Biochemist: A lone tryptophan marks one edge of the site on our target, COMM domain-containing protein 4 from Hymenoptera.

The target sequence is: MRFRFLGDVDCPDWLLAEIYNLSQMSSSKMKTLGQIVIKSIVDEEIDEEKVNKIAQDSKLEIGELKAIIAALEMIFTSSARNSVSPADLSSELQQLGLPREHSTVISRLHTENCAQISTILTGQSLRLSRLSSIEIVPSESTSPFSKVALKIKTVGDKEKETTINIAQDKLSELFTELKSVRSLMEQVLQ

The starting minibinder is: SGPEEAAARVLGQIDQVLADLEERAIAAFRRPGKRDEAKRLVRRLIRALREYVFVPDDDEDDPIAGNPLARLGQEIEDAYLDN

This is the structural model for those sequences.
Amino acid sequence: MRFRFLGDVDCPDWLLAEIYNLSQMSSSKMKTLGQIVIKSIVDEEIDEEKVNKIAQDSKLEIGELKAIIAALEMIFTSSARNSVSPADLSSELQQLGLPREHSTVISRLHTENCAQISTILTGQSLRLSRLSSIEIVPSESTSPFSKVALKIKTVGDKEKETTINIAQDKLSELFTELKSVRSLMEQVLQ
Amino acid sequence: SGPEEAAARVLGQIDQVLADLEERAIAAFRRPGKRDEAKRLVRRLIRALREYVFVPDDDEDDPIAGNPLARLGQEIEDAYLDN
């Protein structure tokens, strides 16, 4: 099954396991952890004293708590990167086994903080160019190619438009390869 | 038109995929022992964008410069593999 908040890929087994752990705590405690995680993303550092205190108060080993924190971080950063709607995020988290109350809390936190998280993620980027728009250009129905106009914005430069042709039978191959590379890169971080 | 809609969907996701790969590459490069695998995956991405996209203009001297999608991926490699 593919999830929009993860960029149209299947949920990794480790994240599914941590979603189960999130479902076993109160939505209030999860909200508190979520706020701490969001603050750590925005500040680009985590308050280890707060993490240790929560581990003591929850009677969790620090490794268990760090795994839950990593899962919340993945949910918030991936949801912000993919600009997922609150409704889709809540629905997809429920499909992964998170109760409705928990899913609503996460969806609300995402909505309230998405813009700030996106700004932080962009500020960490060394990439200067972004794809600002894609348009399909009408073409002859007999062509084996799809013609696509791309607008690319480079920091400090004017937006540029370029037209490319893509073989119609190669689009699924390209998509599959891009998703595979993203999935493999995610595994590098585990 | 089904094929044209599929093309737009794939291409609309490419910038998001590149941003996601960049975030993960930054995190991986900060972890000892993960840098070489991350570099390999970035190079694989650039190869895929170069091999699956047909560029209509003649840019034989630099196929990445003639392929704007490959150029987006190449910026990540230049930032992290040449330092």

Structural biologist: Every structure and binding outcome here is computed rather than measured. The binder's first two helices lie along the target's C-terminal helix, while a loop and the third helix meet its strands.

Biochemist: Is L45R, in the binder's second helix, favourable for binding?

Structural biologist: Unfavourable, by prediction. Leucine grazes the target's L178 and V181, and with arginine no reliable pose emerges. These greasy neighbours probably cannot accommodate a charge.

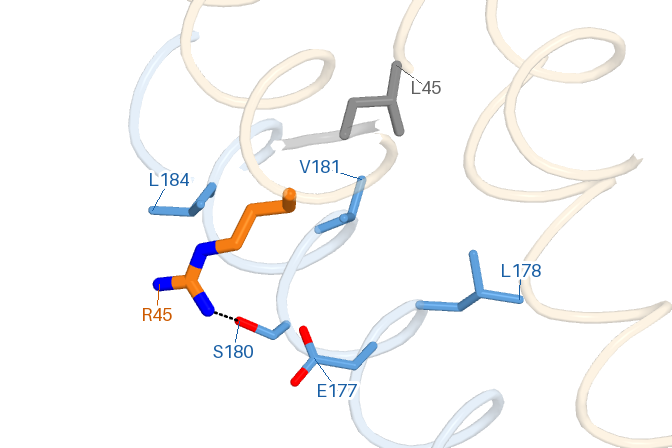
L45R near target L178 and V181, with the old side chain gray, the new orange and target residues blue. Here and below, any dashes link polar atoms that lie close in one sampled model; the description keeps to bonds found in a majority of the models.

Biochemist: What do V17Q and P68M do to the strength of the complex?

Structural biologist: They are predicted to weaken it. V17 rests on target L178 and R182, and P68 on L150, I152, T162 and I164. The variant has no dependable pose; either added polarity or added length could be responsible.

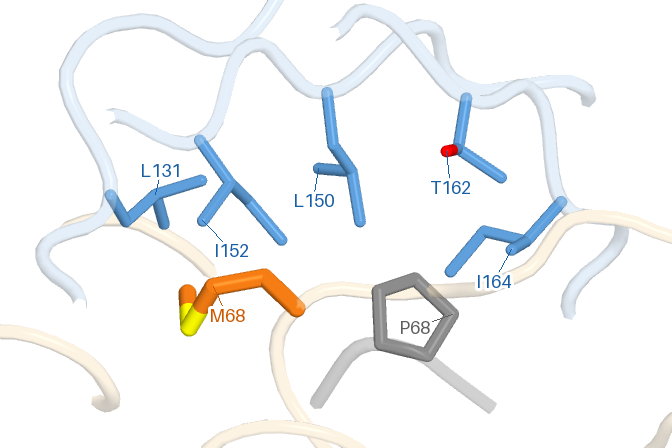
P68M laid onto the earlier pose, near target L150, I152 and I164.

Biochemist: Do E22Q, R24L, A48I and D59E disrupt association?

Structural biologist: No, predicted association is greatly promoted, and this design becomes the incumbent. The pose shifts. Position 22 trades hydrogen bonds around target S125 to R127 for one to the S129 backbone. L24 gives up arginine's salt bridge to target E186 and lies against R182, M185 and E186, plausibly suiting their nonpolar stretches. I48 still meets target E177, and position 59 stays unengaged. No single replacement can take the credit.

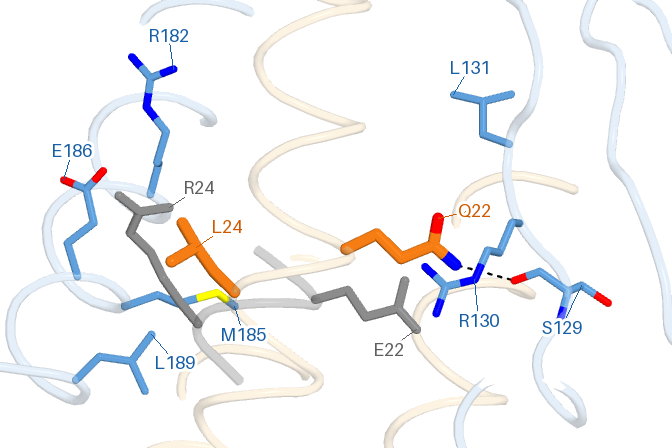
R24L and E22Q near target S129, R182 and M185, with the old binder laid onto the new pose.

Biochemist: Are D15G and L72I favourable?

Structural biologist: Favourable in the model, and both are kept. Glycine only brushes target I134, where aspartate packed, while I72 retains leucine's partners, S129, L131 and I152. Removing a charge beside a hydrophobic strand may help, but neither replacement is isolated.

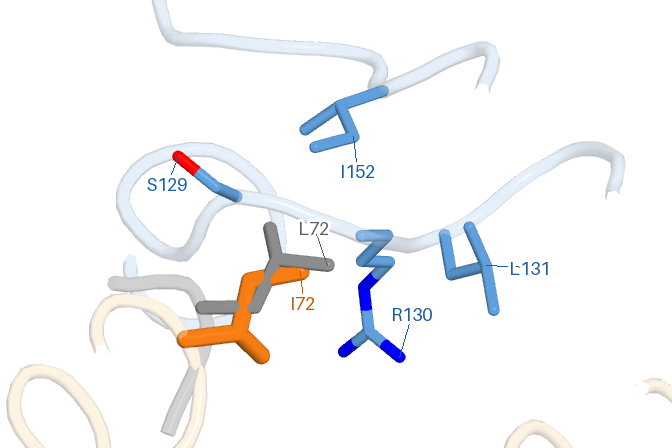
L72I beside target S129, L131 and I152.

Biochemist: What does P56T do to the complex?

Structural biologist: Nothing notable is predicted, so the incumbent stays. This loop position swaps packing on target T163 for a hydrogen bond to N165, apparently an even trade.

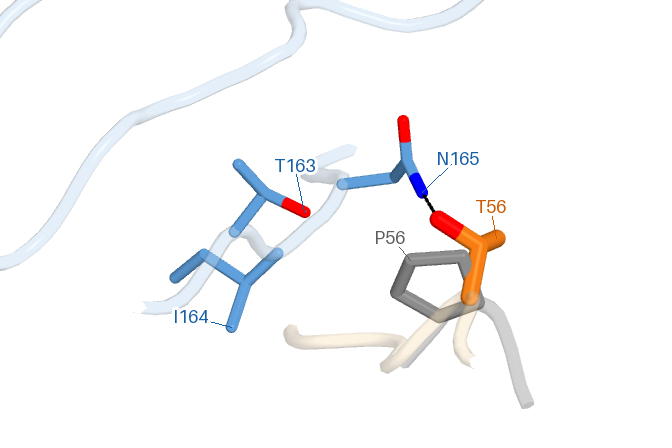
P56T beside target T163 and N165.

Biochemist: Does L11V disrupt association?

Structural biologist: No, it is predicted to promote association and joins the incumbent. Valine keeps the first helix's contacts with target I134, I136 and V148 and adds E135. The shorter side chain may sit more snugly against the strands.

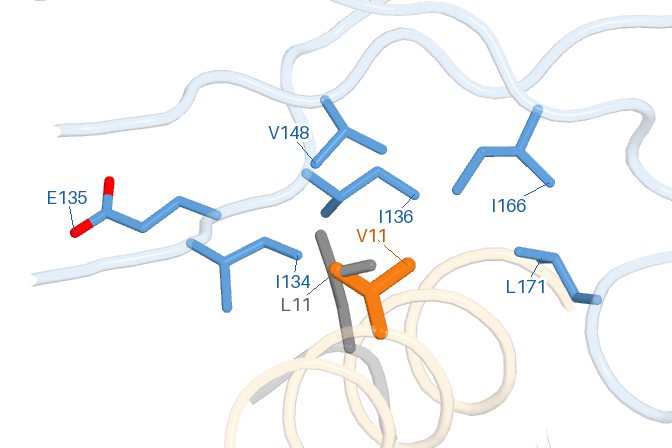
L11V against target I134, E135, I136 and V148.

Biochemist: How about K34Q with E75A?

Structural biologist: Unfavourable for predicted binding. Q34 touches target V188 as lysine did, but alanine loses the hydrogen bonds from E75, in the third helix, to target S129. That loss is the likelier cause.

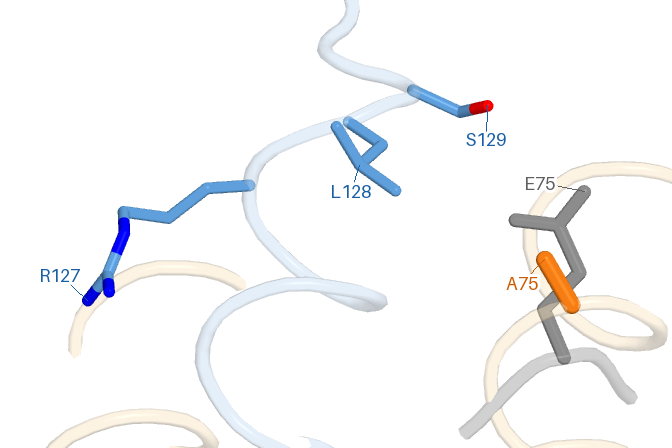
E75A near target L128 and S129.

Biochemist: What do G15D and R31N do to the complex?

Structural biologist: They weaken it sharply in the prediction. Aspartate returns against target I134. Asparagine gives up the loop arginine's packing on target W14 and L189 and its hydrogen bond to the L189 backbone. Either change could be costly.

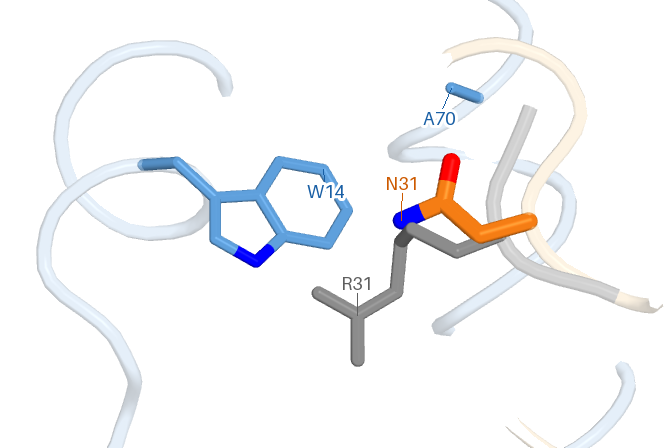
R31N near target W14 and A70, with the old binder laid onto the new pose.

Biochemist: Do L21R, E23K, Y52F and E75L disrupt association?

Structural biologist: Yes, severely, as modelled. The pose shifts, and R21 abandons leucine's bed of target L178, V181, R182 and M185 to hydrogen-bond with S129. K23 loses the salt bridge to target R130, F52 the hydrogen bond to E173, and L75 those to S129. Putting a charge into hydrophobic packing is a plausible culprit among several.

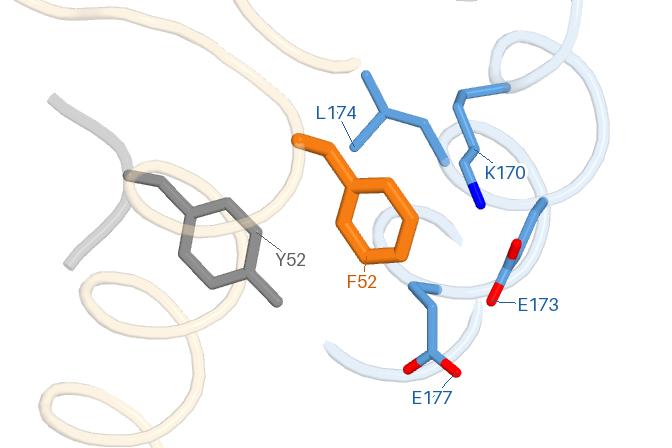
Y52F near target K170, E173 and L174, with the old binder laid onto the new pose.

Biochemist: Is R31L favourable or unfavourable?

Structural biologist: Neither; it looks neutral in the prediction and is not kept. Leucine merely skims target L189, losing W14 and the backbone hydrogen bond. Those contacts seem dispensable, which casts suspicion on G15D in the earlier pair, though asparagine may behave differently from leucine.

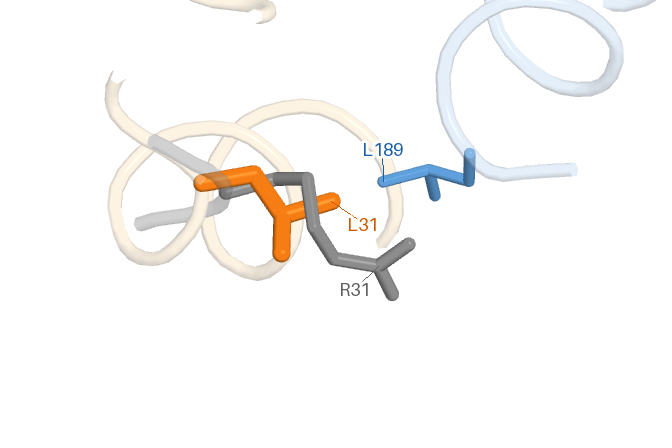
R31L near target L189, with the old binder laid onto the new pose.

Biochemist: What do I14V, G33A, P56V and D57P do?

Structural biologist: Little to predicted strength, so the incumbent stands. V14 keeps target F175 but loses L174, V56 moves from T163 to N165, and positions 33 and 57 remain unengaged. Binder I26 gains contacts with target T119 and T122, perhaps offsetting losses that include the salt bridge to R130.

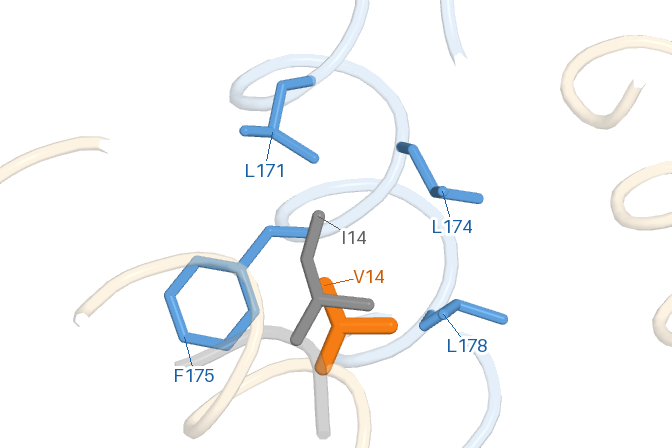
I14V beside target L174 and F175.

Biochemist: Does A8N disrupt association?

Structural biologist: Yes, the model says so. Alanine scarcely reaches target I136, whereas asparagine hydrogen-bonds to its backbone. The new bond may not repay stripping water from an amide.

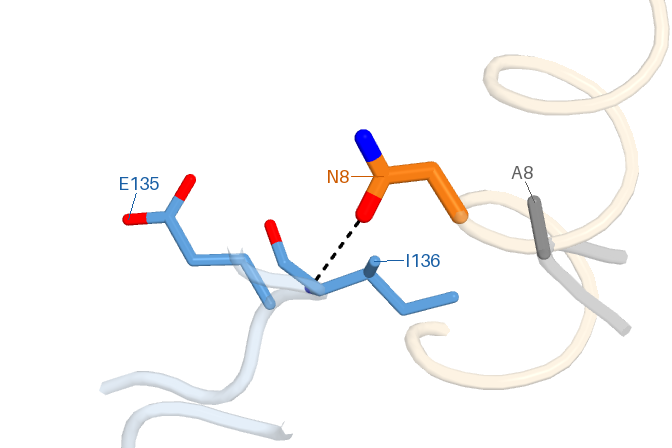
A8N beside target E135 and I136.

Biochemist: Are L21A, R35M, Y52D and E75Y favourable?

Structural biologist: They are predicted to be strongly unfavourable. A21 retains only a faint touch on target M185. D52 replaces an aromatic ring with a negative charge near target E173 and E177, presumably repelling them. Y75 leans on target L128 and S129 without glutamate's hydrogen bonds, and position 35 makes no lasting contact either way.

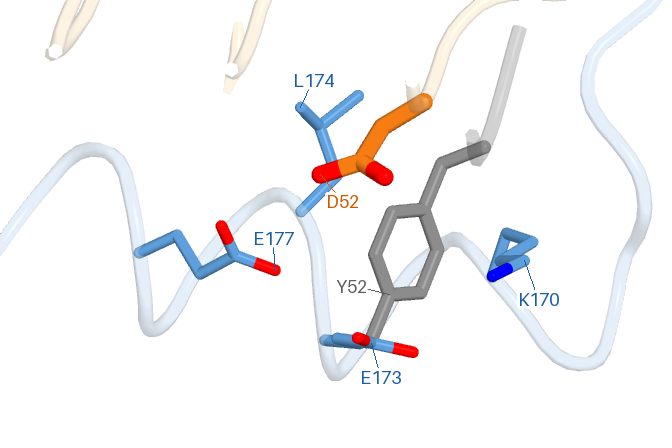
Y52D near target E173 and E177.

Biochemist: What does A7F do to the complex?

Structural biologist: It weakens the modelled complex. Alanine lightly touches target I136 and L171, while phenylalanine packs against Q168 and L171. The contacts don't explain the loss.

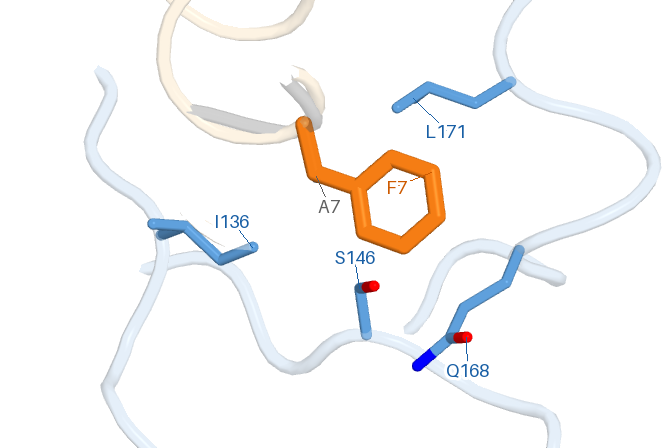
A7F near target I136, Q168 and L171, with the old binder laid onto the new pose.

Biochemist: Do E23R and I76P disrupt association?

Structural biologist: Yes, heavily, by prediction, and the pose shifts. R23 loses the salt bridge to target R130. Position 76 goes from grazing target L128 to resting on Q124, and proline, lacking a backbone NH, may distort the third helix.

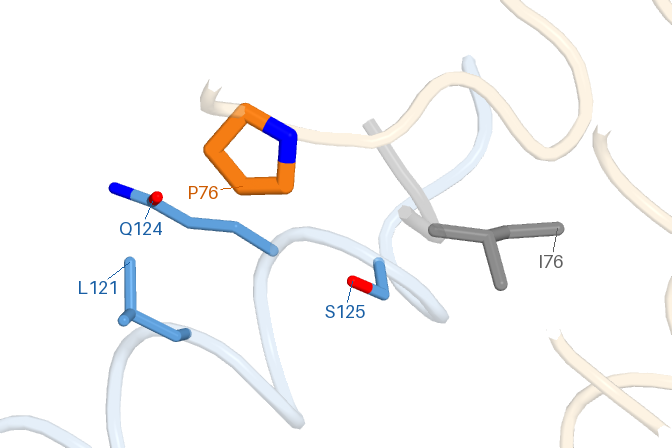
I76P near target Q124, with the old binder laid onto the new pose.

Biochemist: Are Q22L, R35K, V55H and L69M favourable?

Structural biologist: Very unfavourable, as computed. L22 loses the hydrogen bond to the target's S129 backbone, and M69 keeps L150 but loses L131. H55 gains hydrogen bonds to target T162 and T163, apparently too little compensation, while K35 stays unengaged.

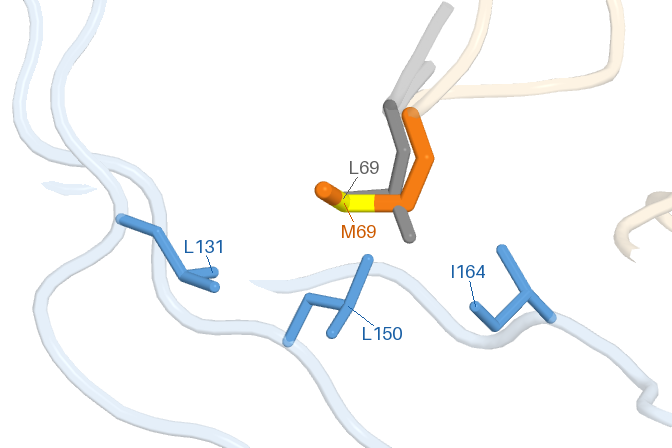
L69M near target L131 and L150.

Biochemist: What do E23R, L24V, R31N and F54P do to the complex?

Structural biologist: They are expected to weaken it. R23 again loses target R130, and N31 loses W14 and L189. V24 keeps target M185 but trades R182 and E186 for V188 and L189. P54 hardly reaches target F145 and loses the backbone hydrogen bond to N165, as suits a residue that cannot donate one. Their separate costs are unknown.

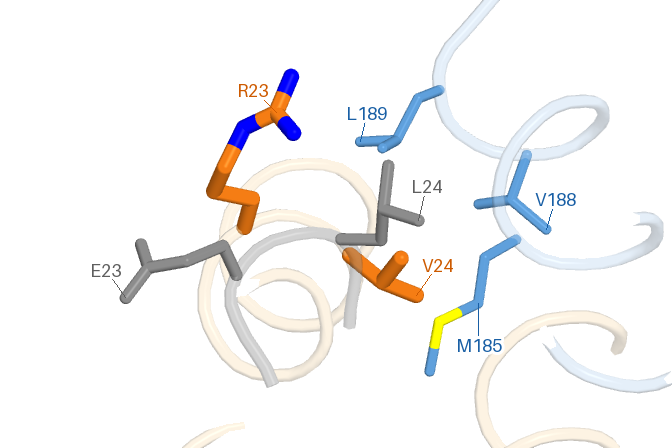
L24V and E23R near target M185, V188 and L189, with the old binder laid onto the new pose.

Biochemist: Which design is best overall?

Structural biologist: The incumbent carrying L11V, D15G, E22Q, R24L, A48I, D59E and L72I. Its predicted binding is far better than the start's, with a confidently modelled interface.

Its sequence is: SGPEEAAARVVGQIGQVLADLQELAIAAFRRPGKRDEAKRLVRRLIRILREYVFVPDDEEDDPIAGNPLARIGQEIEDAYLDN

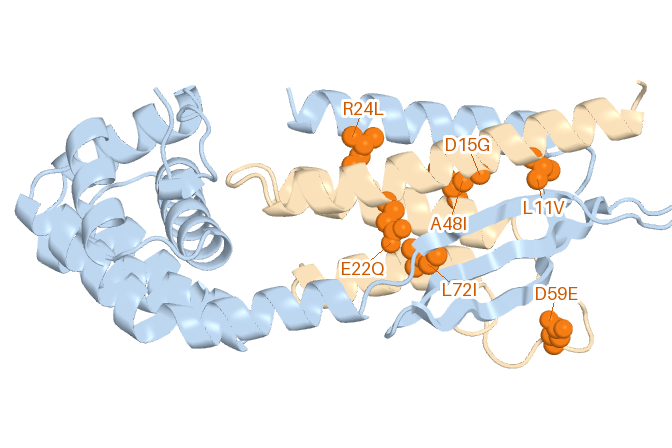
The final complex, with the target pale blue, the binder pale orange and side chains changed from the start as orange spheres.

Biochemist: What does this target want from a binder?

Structural biologist: The predictions favor hydrophobic side chains at binder 14, 17, 21 and 24 along the target helix from L174 to M185, with tyrosine at 52 beside E173. Against the strands they favor valine at 11, phenylalanine at 54, and proline, leucine and isoleucine at 68, 69 and 72. Binder Q22 and E75 supply hydrogen bonds to target S129, and E23 pairs with R130, though much of this evidence comes from combined replacements.

Binder positions 31 and 56 tolerate some change. The predictions argue against arginine at 45, phenylalanine at 7 and asparagine at 8, and less directly against charge at 15 or 21, aspartate at 52 and proline at 76.